Q: The target is the HIT domain-containing protein from Stentor coeruleus, and the binder is a nanobody.
Target sequence: MSESNSPHIPKDGEDSIFDKIVKREIPSTVVYEDDLVMAFRDIAPKAPVHILLIPKNRDGLTRMSVAEEKHKAIFGHMLWASSEIARREGLAEGWRLVINDGPNGGQVVYHLHMHILGGEKLGDFNKL
Starting nanobody sequence: QVQLQESGGGLVQAGGSLRLSCAKSGRTDGINFVGWFRQAPGKEREFVAAILYRIDETNYADSVKGRFTILRDKGMNTAYLQMNSLEPEDTAVYYCAAGEINLYRNSVKIFWGQGTQVTVSS

In silico complex, binder last:
């Protein structure tokens, strides 16, 4: 594994970049927040609306593949929140919810997050 | 290295205004945000305002919304904080900050200015 080409996976107790956003140590454009989740605009958007939705307590969730039974409640809340965020953003014509997992999924930040994409006709999944 | 130089602090009466300036020099490619933090005596440094460069959006702490405005030179060499309707609670050392974020390394480097004192008397 090349150090320069591999994303860093935060250790227990180590903040991810998204943990620092939750702590207000670095700025973000927050569009939704409650006791459990925070959503903010992606700084390099891939669509007219591109929002990242995260659990505020990472609880070991560096990626979707490490999910445990105890995480079912936060996942349910995140799915509901994504729908509410899409409604507030005016995405009545449709939107896409994406979770990238691991290297083949294109994950870069190892803090579980959902991408909310919309505001235009989104392309078909390209054959990879 | 990014170097940051603040100016514009001082003593002002409550209800008054000040404008802070922050000049950036040195290597500026890779900066993701520029903004202002402040630290009152005995308190933690807290966020005030920032501009997120790639989406060109401004962000404010709730305590300053409607009173403070962050602006930048399009060349990204100078940022300003216009502070209106100042209150004694705004008394603090104000720090200009610029941040580099490396998502692959899960790291952020914040470059800080030396700070400029703002004192608001009642």
């Amino acid at each position: 594994m090349s150090e320069s080409n591999s994303p860093h996976i935060p250790k227990d107790g180590e903040d991810s970049i998204f943990d620092k956003i939750v702590k207000r140590e670095i700025p973000s454009t927050v569009v939704y927040e409650d006791d459990l989740v925070m959503a903010f605009r992606d700084i390099a958007p891939k669509a007219p609306v591109h929002i990242l939705l995260i659990p505020k307590n990472r609880d070991g969730l560096t990626r979707m593949s490490v999910a445990e039974e105890k995480h079912k409640a936060i996942f349910g809340h995140m799915l509901w929140a994504s729908s509410e965020i899409a409604r507030r953003e005016g995405l009545a014509e449709g939107w896409r919810l994406v979770i990238n997992d691991g290297p083949n999924g294109g994950q870069v930040v190892y803090h579980l997050h959902m991408h909310i994409l919309g505001g235009e006709k989104l392309g078909d999944f390209n054959k990879l | 290295q990014v170097q940051l130089q603040e100016s514009g602090g001082g003593l002002v009466q409550a209800g008054g205004s000040l404008r802070l300036s922050c000049a950036k020099s040195g290597r500026t490619d890779g900066i993701n945000f520029v903004g202002w933090f402040r630290q009152a005596p005995g308190k933690e440094r807290e966020f005030v305002a920032a501009i997120l460069y790639r989406i060109d959006e401004t962000n404010y702490a709730d305590s300053v919304k409607g009173r403070f405005t962050i602006l930048r030179d399009k060349g990204m060499n100078t940022a300003y904080l216009q502070m209106n309707s100042l209150e004694p609670e705004d008394t603090a050392v104000y720090y200009c900050a610029a941040g580099e974020i490396n998502l692959y390394r899960n790291s952020v480097k914040i470059f800080w200015g030396q700070g400029t004192q703002v004192t608001v008397s009642s």
Every structure and outcome discussed here is a model's prediction, and none has been measured in an experiment. The first mutant carries Phe33Val, in the first CDR loop. How does it fare?

A: Predicted affinity falls sharply. Counting sequentially along the nanobody chain, Phe33 rests against Ile26 and Pro27 of the target in the starting design, while the model cannot place Val33 reliably. Valine is smaller and has no aromatic ring, so it probably covers less of that greasy patch. The starting design remains the best design so far.

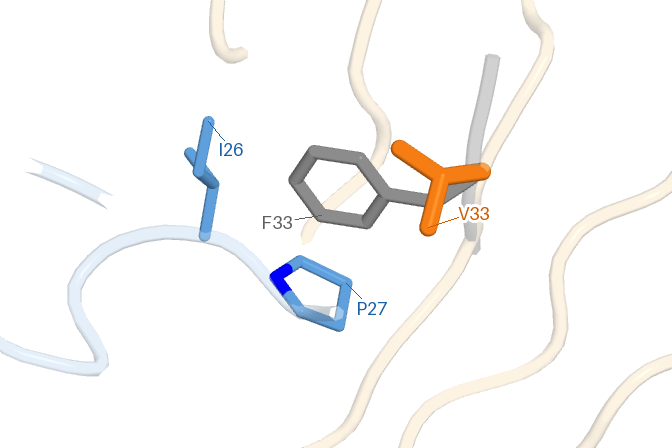
Phe33Val laid onto the earlier design's pose, with the old side chain in gray, the new one in orange and target residues Ile26 and Pro27 in blue. Dashes in these pictures mark polar contacts in a single prediction; only those that persist from model to model count as bonds in the text.

Q: Now the second CDR loop of the starting design, with Leu52Arg. What happens?

A: This substitution is predicted to diminish binding by a large margin. The binder's Leu52 lies against target residues Pro27 and Ser28, and Arg52 gets no dependable position in the model. A likely reason is that a long, charged side chain is a poor replacement for a greasy one beside proline. The starting design is kept.

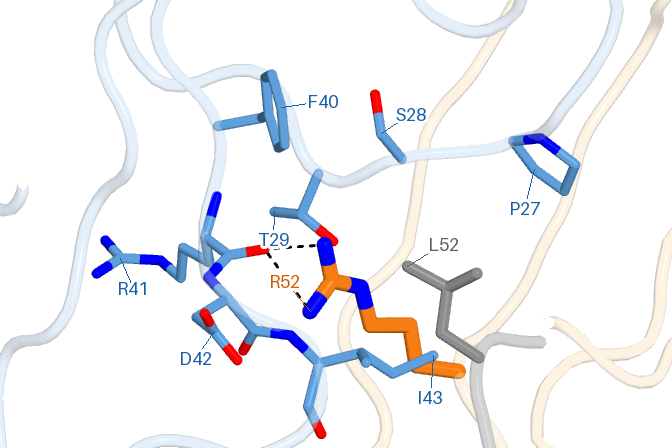
Close-up of Leu52Arg with target residues Pro27, Ser28, Thr29, Phe40, Arg41, Asp42 and Ile43.

Q: What does Asn106Trp do, in the third CDR loop of the same design?

A: Predicted affinity drops a long way. Asn106 of the binder touches His8 and Ser16 of the target, and its side chain hydrogen-bonds to the backbone of Asp15 and Ile17. The model offers no trustworthy placement for Trp106. Tryptophan is far bulkier than asparagine, so it may simply not fit there. The best design so far is unchanged.

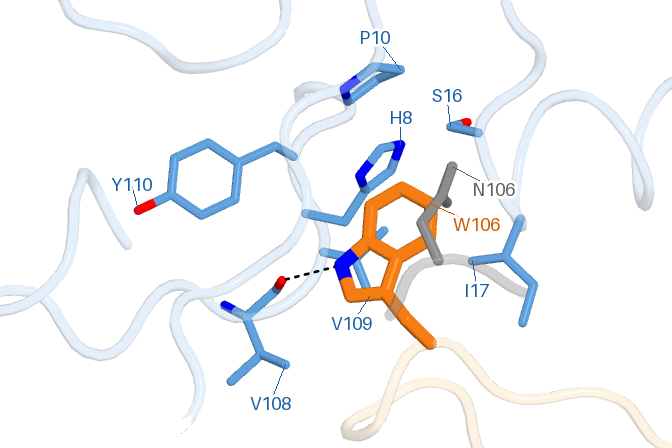
Close-up of Asn106Trp with target residues His8, Pro10, Ser16, Ile17, Val108, Val109 and Tyr110.

Q: The next mutant of the starting design combines Phe33Tyr in the first CDR loop with Tyr104Phe in the third. What is the result?

A: Binding is predicted to weaken, though not as drastically as with the earlier mutants. Phe33 contacts Ile26 and Pro27 of the target. Tyr104 contacts Asn5, Pro7 and Val108, and its backbone hydrogen-bonds with the backbone of His8. Neither new side chain is placed with confidence. One substitution adds a hydroxyl and the other removes one, and either change in polarity could matter; the pair cannot say which. The starting design stays in front.

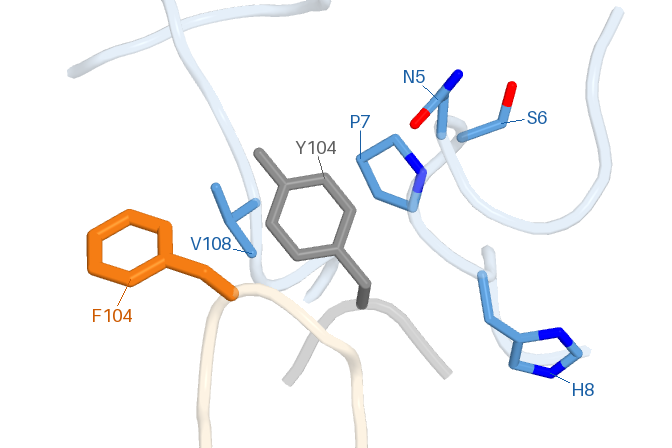
Close-up of Tyr104Phe laid onto the earlier design's pose, with target residues Asn5, Ser6, Pro7, His8 and Val108.

Q: And Arg105Phe, next door in the third CDR loop?

A: Predicted affinity falls. Arg105 of the binder only grazes Glu3, Ser4 and His8 of the target, and Phe105 has no settled position. The loss of a positive charge near the target's acidic Glu3 may contribute. The starting design is still the one to build on.

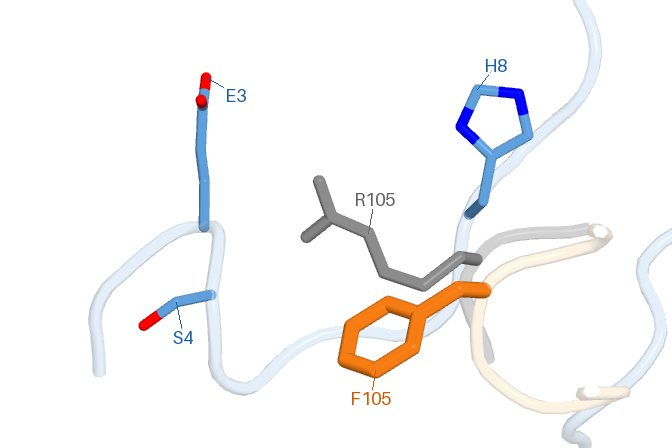
Close-up of Arg105Phe with target residues Glu3, Ser4 and His8.

Q: Back to position 33 of the starting design, this time with Phe33Trp. What does it do?

A: It is predicted to boost binding strongly, and this mutant becomes the best design so far. Trp33 keeps the contact with the target's Pro27 but not the one with Ile26. Elsewhere in the binder, Ile101 moves off the target's Ile17 and onto Ile26 and Pro27, and Phe37 of the framework now meets Glu25. Phe47 lets go of Pro27, and Tyr104 of Pro7. A plausible reason is that tryptophan's broad aromatic surface suits proline well.

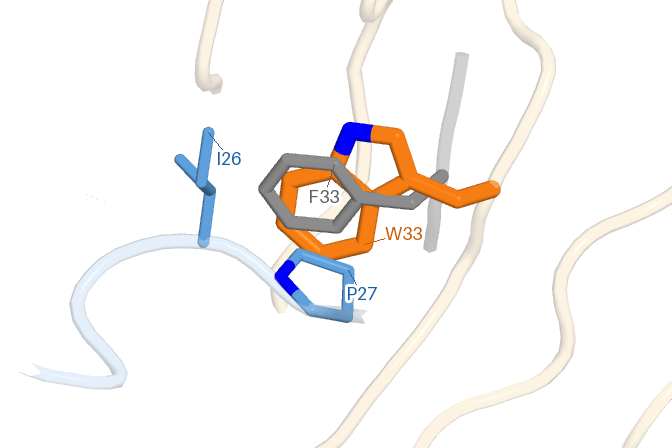
Close-up of Phe33Trp with target residues Ile26 and Pro27.

Q: Starting from the Trp33 design, the next mutant has Tyr104Arg and Asn106Leu, both in the third CDR loop. How does it compare?

A: Worse: predicted affinity falls. In the Trp33 design, the binder's Tyr104 just brushes Val108 of the target, and Asn106 lightly touches His8, Ile17, Val108 and Val109. Arg104 comes close to the target's Lys46, and two positive charges should repel. Leu106 makes fuller contact with Ile17, Val108 and Val109, yet the pair still loses. The Trp33 design is retained.

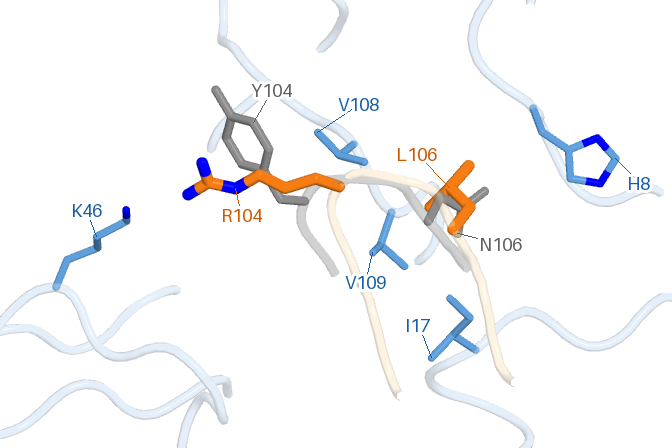
Close-up of Tyr104Arg and Asn106Leu with target residues His8, Ile17, Lys46, Val108 and Val109.

Q: What about Ile110Leu, near the end of that loop?

A: Predicted affinity falls steeply. Ile110 of the binder nestles against the target's Ile26, whereas Leu110 has no position the model trusts. The two side chains match in size and greasiness, so the contacts don't explain such a large drop; their different branching may matter. The Trp33 design is still best.

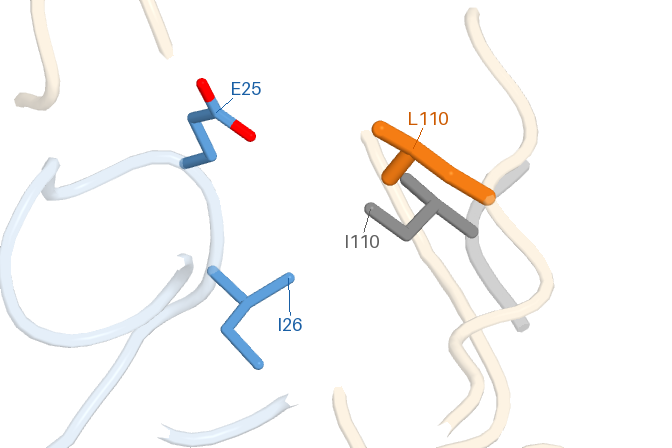
Close-up of Ile110Leu with target residues Glu25 and Ile26.

Q: If Asn106Leu is made alone in the Trp33 design, what follows?

A: It is predicted to diminish binding heavily, more than when it was paired with Tyr104Arg. Leu106 again gains contact with Ile17, Val108 and Val109 of the target, so extra greasy contact is no guarantee of a better design. Swapping a polar side chain for a greasy one may carry a cost here, but the contacts don't show it. Nor do they show why the pair fares less badly. This mutant is not carried forward.

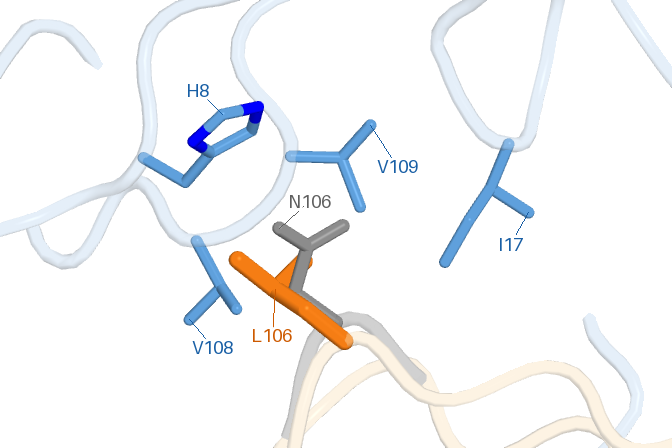
Close-up of Asn106Leu with target residues His8, Ile17, Val108 and Val109.

Q: Next, Asn32Ser in the first CDR loop together with Asn106Ser in the third. What is predicted?

A: A large fall in affinity. Asn32 of the binder had only a light touch on the target's Ile43, and Ser32 has no lasting contact. Ser106 does touch His8, and its side chain hydrogen-bonds to the backbone of Ile17. Elsewhere, binder residues Phe37, Leu52 and Arg54 lose Glu25, Ile43 and Ala44 respectively, while Phe47 regains Pro27 and Tyr104 regains Pro7. The new hydrogen bond evidently doesn't make up for the rest, and the blame can't be divided between the two substitutions. The Trp33 design holds its place.

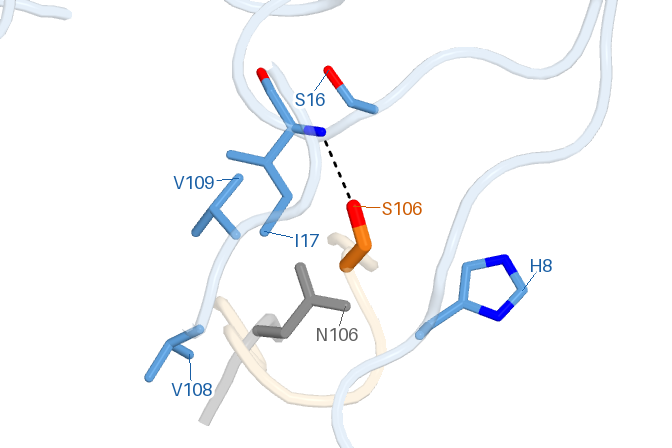
Close-up of Asn106Ser with target residues His8, Ser16, Ile17, Val108 and Val109.

Q: And Leu52Tyr with Asn106Ser, again in the Trp33 design?

A: Again predicted affinity falls by a wide margin. Leu52 of the binder sits on Pro27, Ser28 and Ile43 of the target, and neither Tyr52 nor Ser106 is placed reliably. Tyrosine is larger than leucine and may crowd this spot, but the effects of the two substitutions remain entangled. The Trp33 design stays the best so far.

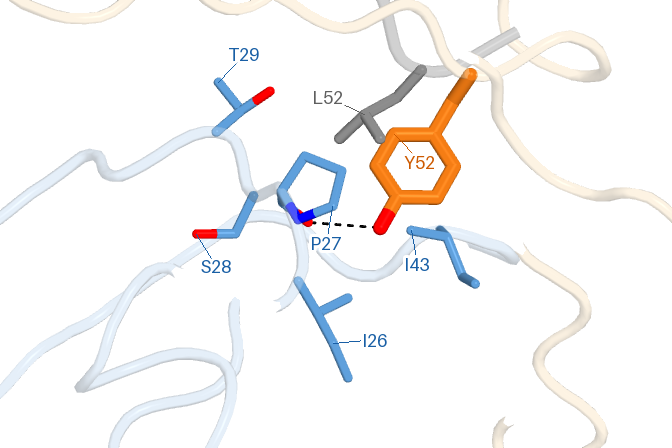
Close-up of Leu52Tyr with target residues Ile26, Pro27, Ser28, Thr29 and Ile43.

Q: How does Ser107Asp, in the third CDR loop, behave?

A: Binding is predicted to weaken. Both Ser107 and Asp107 merely graze the target's Ile17, and the binder's Arg54 loses its contact with Ala44. A negative charge next to greasy Ile17 is probably unhelpful. The Trp33 design goes forward unchanged.

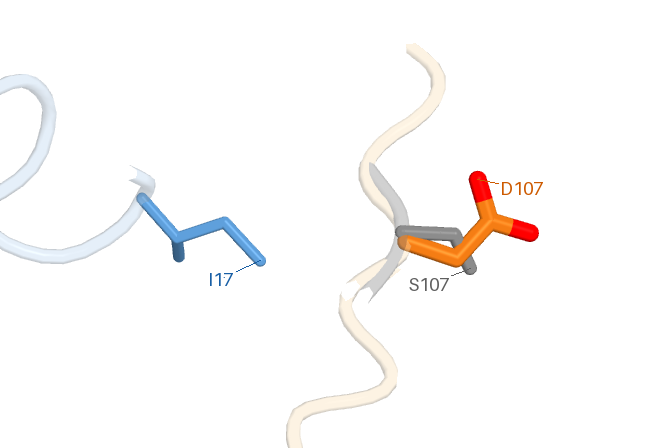
Close-up of Ser107Asp with target residue Ile17.

Q: Then comes Ile55Pro in the second CDR loop with Asn106Ala in the third. What changes?

A: Predicted affinity stays about the same, so the Trp33 design is kept. Pro55 lacks the steady contacts that Ile55 made with Ile43 and Pro45 of the target, while Ala106 now touches Val108. The binder's Glu57 trades its salt bridge with Arg41 for a hydrogen bond to Thr29, Leu52 loses Ile43 and Arg54 loses Ala44. Gains and losses may roughly cancel, but the pair hides what each substitution does.

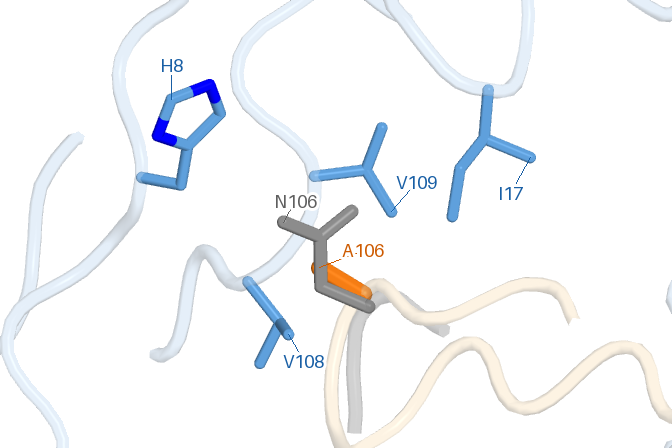
Close-up of Asn106Ala with target residues His8, Ile17, Val108 and Val109.

Q: What of Leu52Gln combined with Ile110Ser?

A: Predicted affinity plunges. The binder's Leu52 covers Pro27, Ser28 and Ile43 of the target, and Ile110 covers Ile26; neither replacement finds a dependable position. Both substitutions put a polar side chain where a greasy one met greasy target residues, which probably hurts, although the two shares can't be separated. The Trp33 design survives.

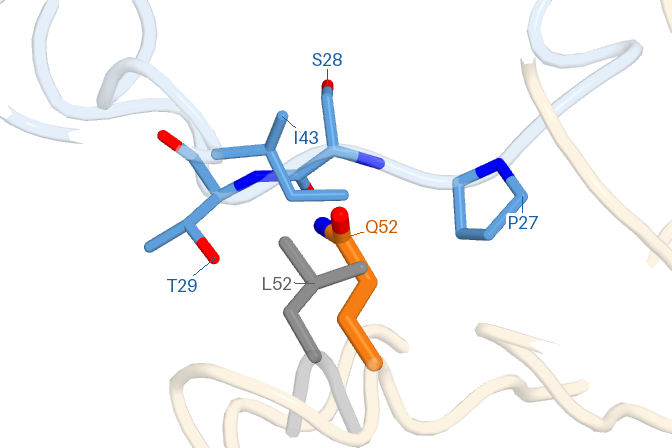
Close-up of Leu52Gln with target residues Pro27, Ser28, Thr29 and Ile43.

Q: Now Asn32Leu in the first CDR loop with Leu103Ile in the third. What is the outcome?

A: This mutant is predicted to bind far less well. Residue 32 of the binder grazes the target's Ile43 before and after. Leu103 touches Ile17, Phe18 and Val109, but Ile103 touches only Val108 and Val109. Also lost are Phe37's contact with Glu25, Leu52's with Ile43 and Glu57's salt bridge with Arg41. In return, Ile101 regains Ile17, and Tyr104 regains Pro7 and its backbone hydrogen bond with His8. Weaker greasy contact from residue 103 may be part of the reason, but the substitutions came together. The Trp33 design remains the reference.

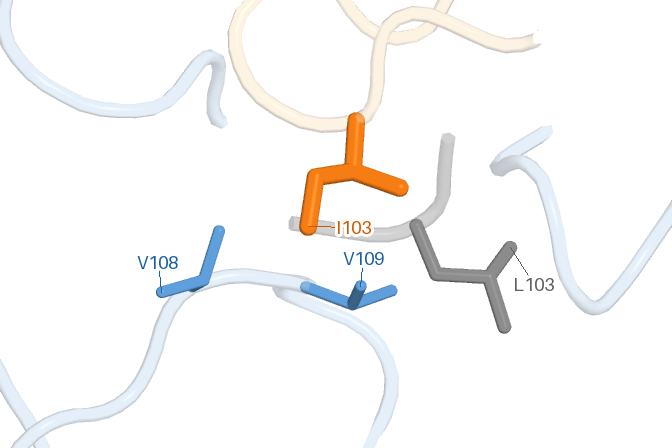
Close-up of Leu103Ile, the old binder laid onto the new pose, with target residues Val108 and Val109.

Q: The next mutant of the Trp33 design has Asn59Thr in the second CDR loop and Leu103Tyr in the third. How does it do?

A: Predicted affinity rises, and this mutant becomes the best design so far. Asn59 of the binder hydrogen-bonded to the target's Thr29; the side chain of Thr59 instead hydrogen-bonds to the backbone of Ser28. Tyr103 reaches Ile17, Phe18, Ile21, Phe40, Asp42, Ile43 and Leu52 of the target. The binder's Leu52 loses Ile43, and Arg54 loses Ala44. A large aromatic side chain probably suits this mostly greasy area, but the pair alone doesn't show which substitution helps.

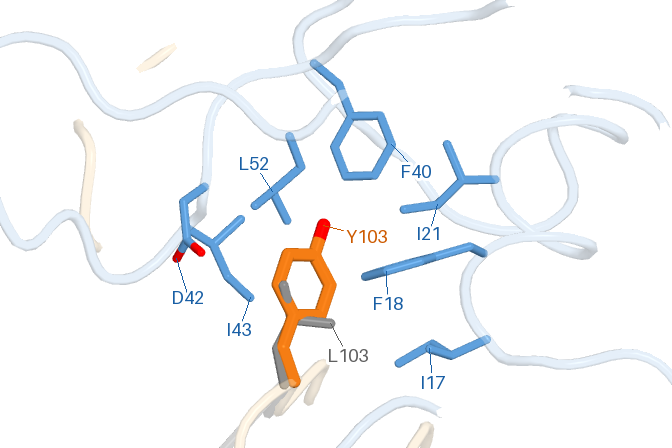
Close-up of Leu103Tyr with target residues Ile17, Phe18, Ile21, Phe40, Asp42, Ile43 and Leu52.

Q: From that new best design, what does Tyr103Val do on its own?

A: It is predicted to diminish binding. Of the seven target residues that Tyr103 meets, Val103 keeps only Ile17, as might be expected of a much smaller side chain. Because Thr59 is still present, the fall points to Tyr103 as a real contributor within the model. The design with Trp33, Thr59 and Tyr103 is retained.

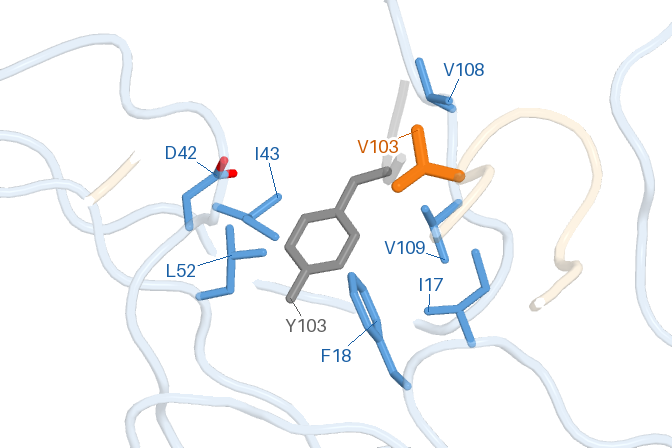
Close-up of Tyr103Val with target residues Ile17, Phe18, Asp42, Ile43, Leu52, Val108 and Val109.

Q: And Trp33Phe together with Tyr103Leu?

A: Predicted affinity falls here too. Phe33 touches both Ile26 and Pro27 of the target, but Leu103 reaches only Ile17 and Val109. The binder's Ile101 returns to Ile17 and gives up Ile26, Pro27 and Ile43. Glu57 gains a hydrogen bond to Thr29, and Tyr104 regains Pro7. Both substitutions shrink an aromatic surface, a likely reason for the loss, though their shares are unknown. The mutant is not adopted.

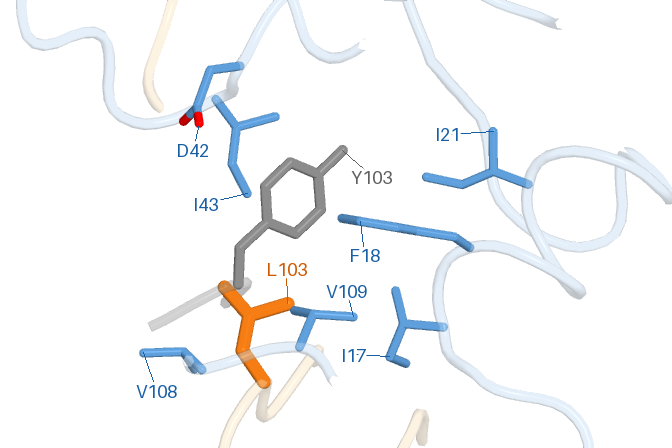
Close-up of Tyr103Leu with target residues Ile17, Phe18, Ile21, Asp42, Ile43, Val108 and Val109.

Q: Which design finishes as the overall best?

A: The one carrying Phe33Trp, Asn59Thr and Leu103Tyr. Its predicted affinity is far above that of the starting design, and the model is confident of its interface.
Final nanobody sequence: QVQLQESGGGLVQAGGSLRLSCAKSGRTDGINWVGWFRQAPGKEREFVAAILYRIDETTYADSVKGRFTILRDKGMNTAYLQMNSLEPEDTAVYYCAAGEINYYRNSVKIFWGQGTQVTVSS

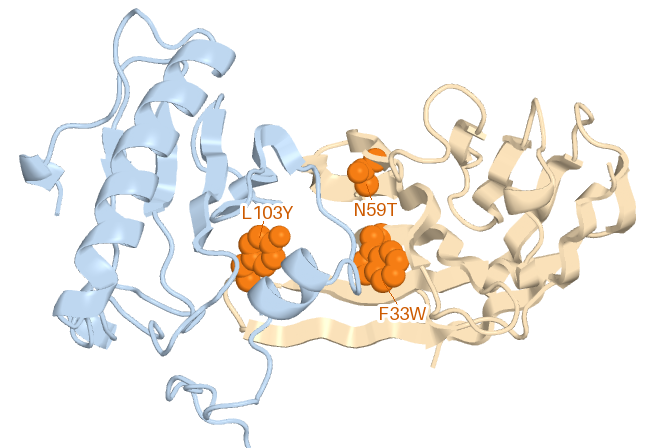
The whole final complex, with the target in pale blue, the binder in pale orange and the side chains that differ from the start as orange spheres.

Q: So what does this target want from a binder?

A: The predictions favor broad, greasy contact with the target's Ile26–Pro27 stretch and with the area around Ile17, Phe18 and Ile43. At binder position 33 they favor tryptophan: valine does much worse, and tyrosine and phenylalanine also trail, though each was tried only alongside another substitution. Position 103 favors tyrosine. Valine alone lowers predicted affinity there, while leucine and isoleucine appear only in weaker pairs.

Position 52 is best left as leucine. Arginine alone is costly, and tyrosine and glutamine both fail in pairs. Position 110 favors isoleucine, since even leucine does much worse, and serine fails in a pair. Threonine at 59 suits the backbone of the target's Ser28, but its own share of the gain is untested.

At position 106, avoid bulky tryptophan or leucine. Serine appears only in losing pairs, and alanine only in a pair that changes little, so asparagine is the safer choice. Keep Arg105 rather than phenylalanine, and avoid a negative charge at 107. Position 55 may tolerate change, but that rests on a single pair. Above all, an added contact or hydrogen bond doesn't ensure a better prediction, as leucine and serine at 106 both show.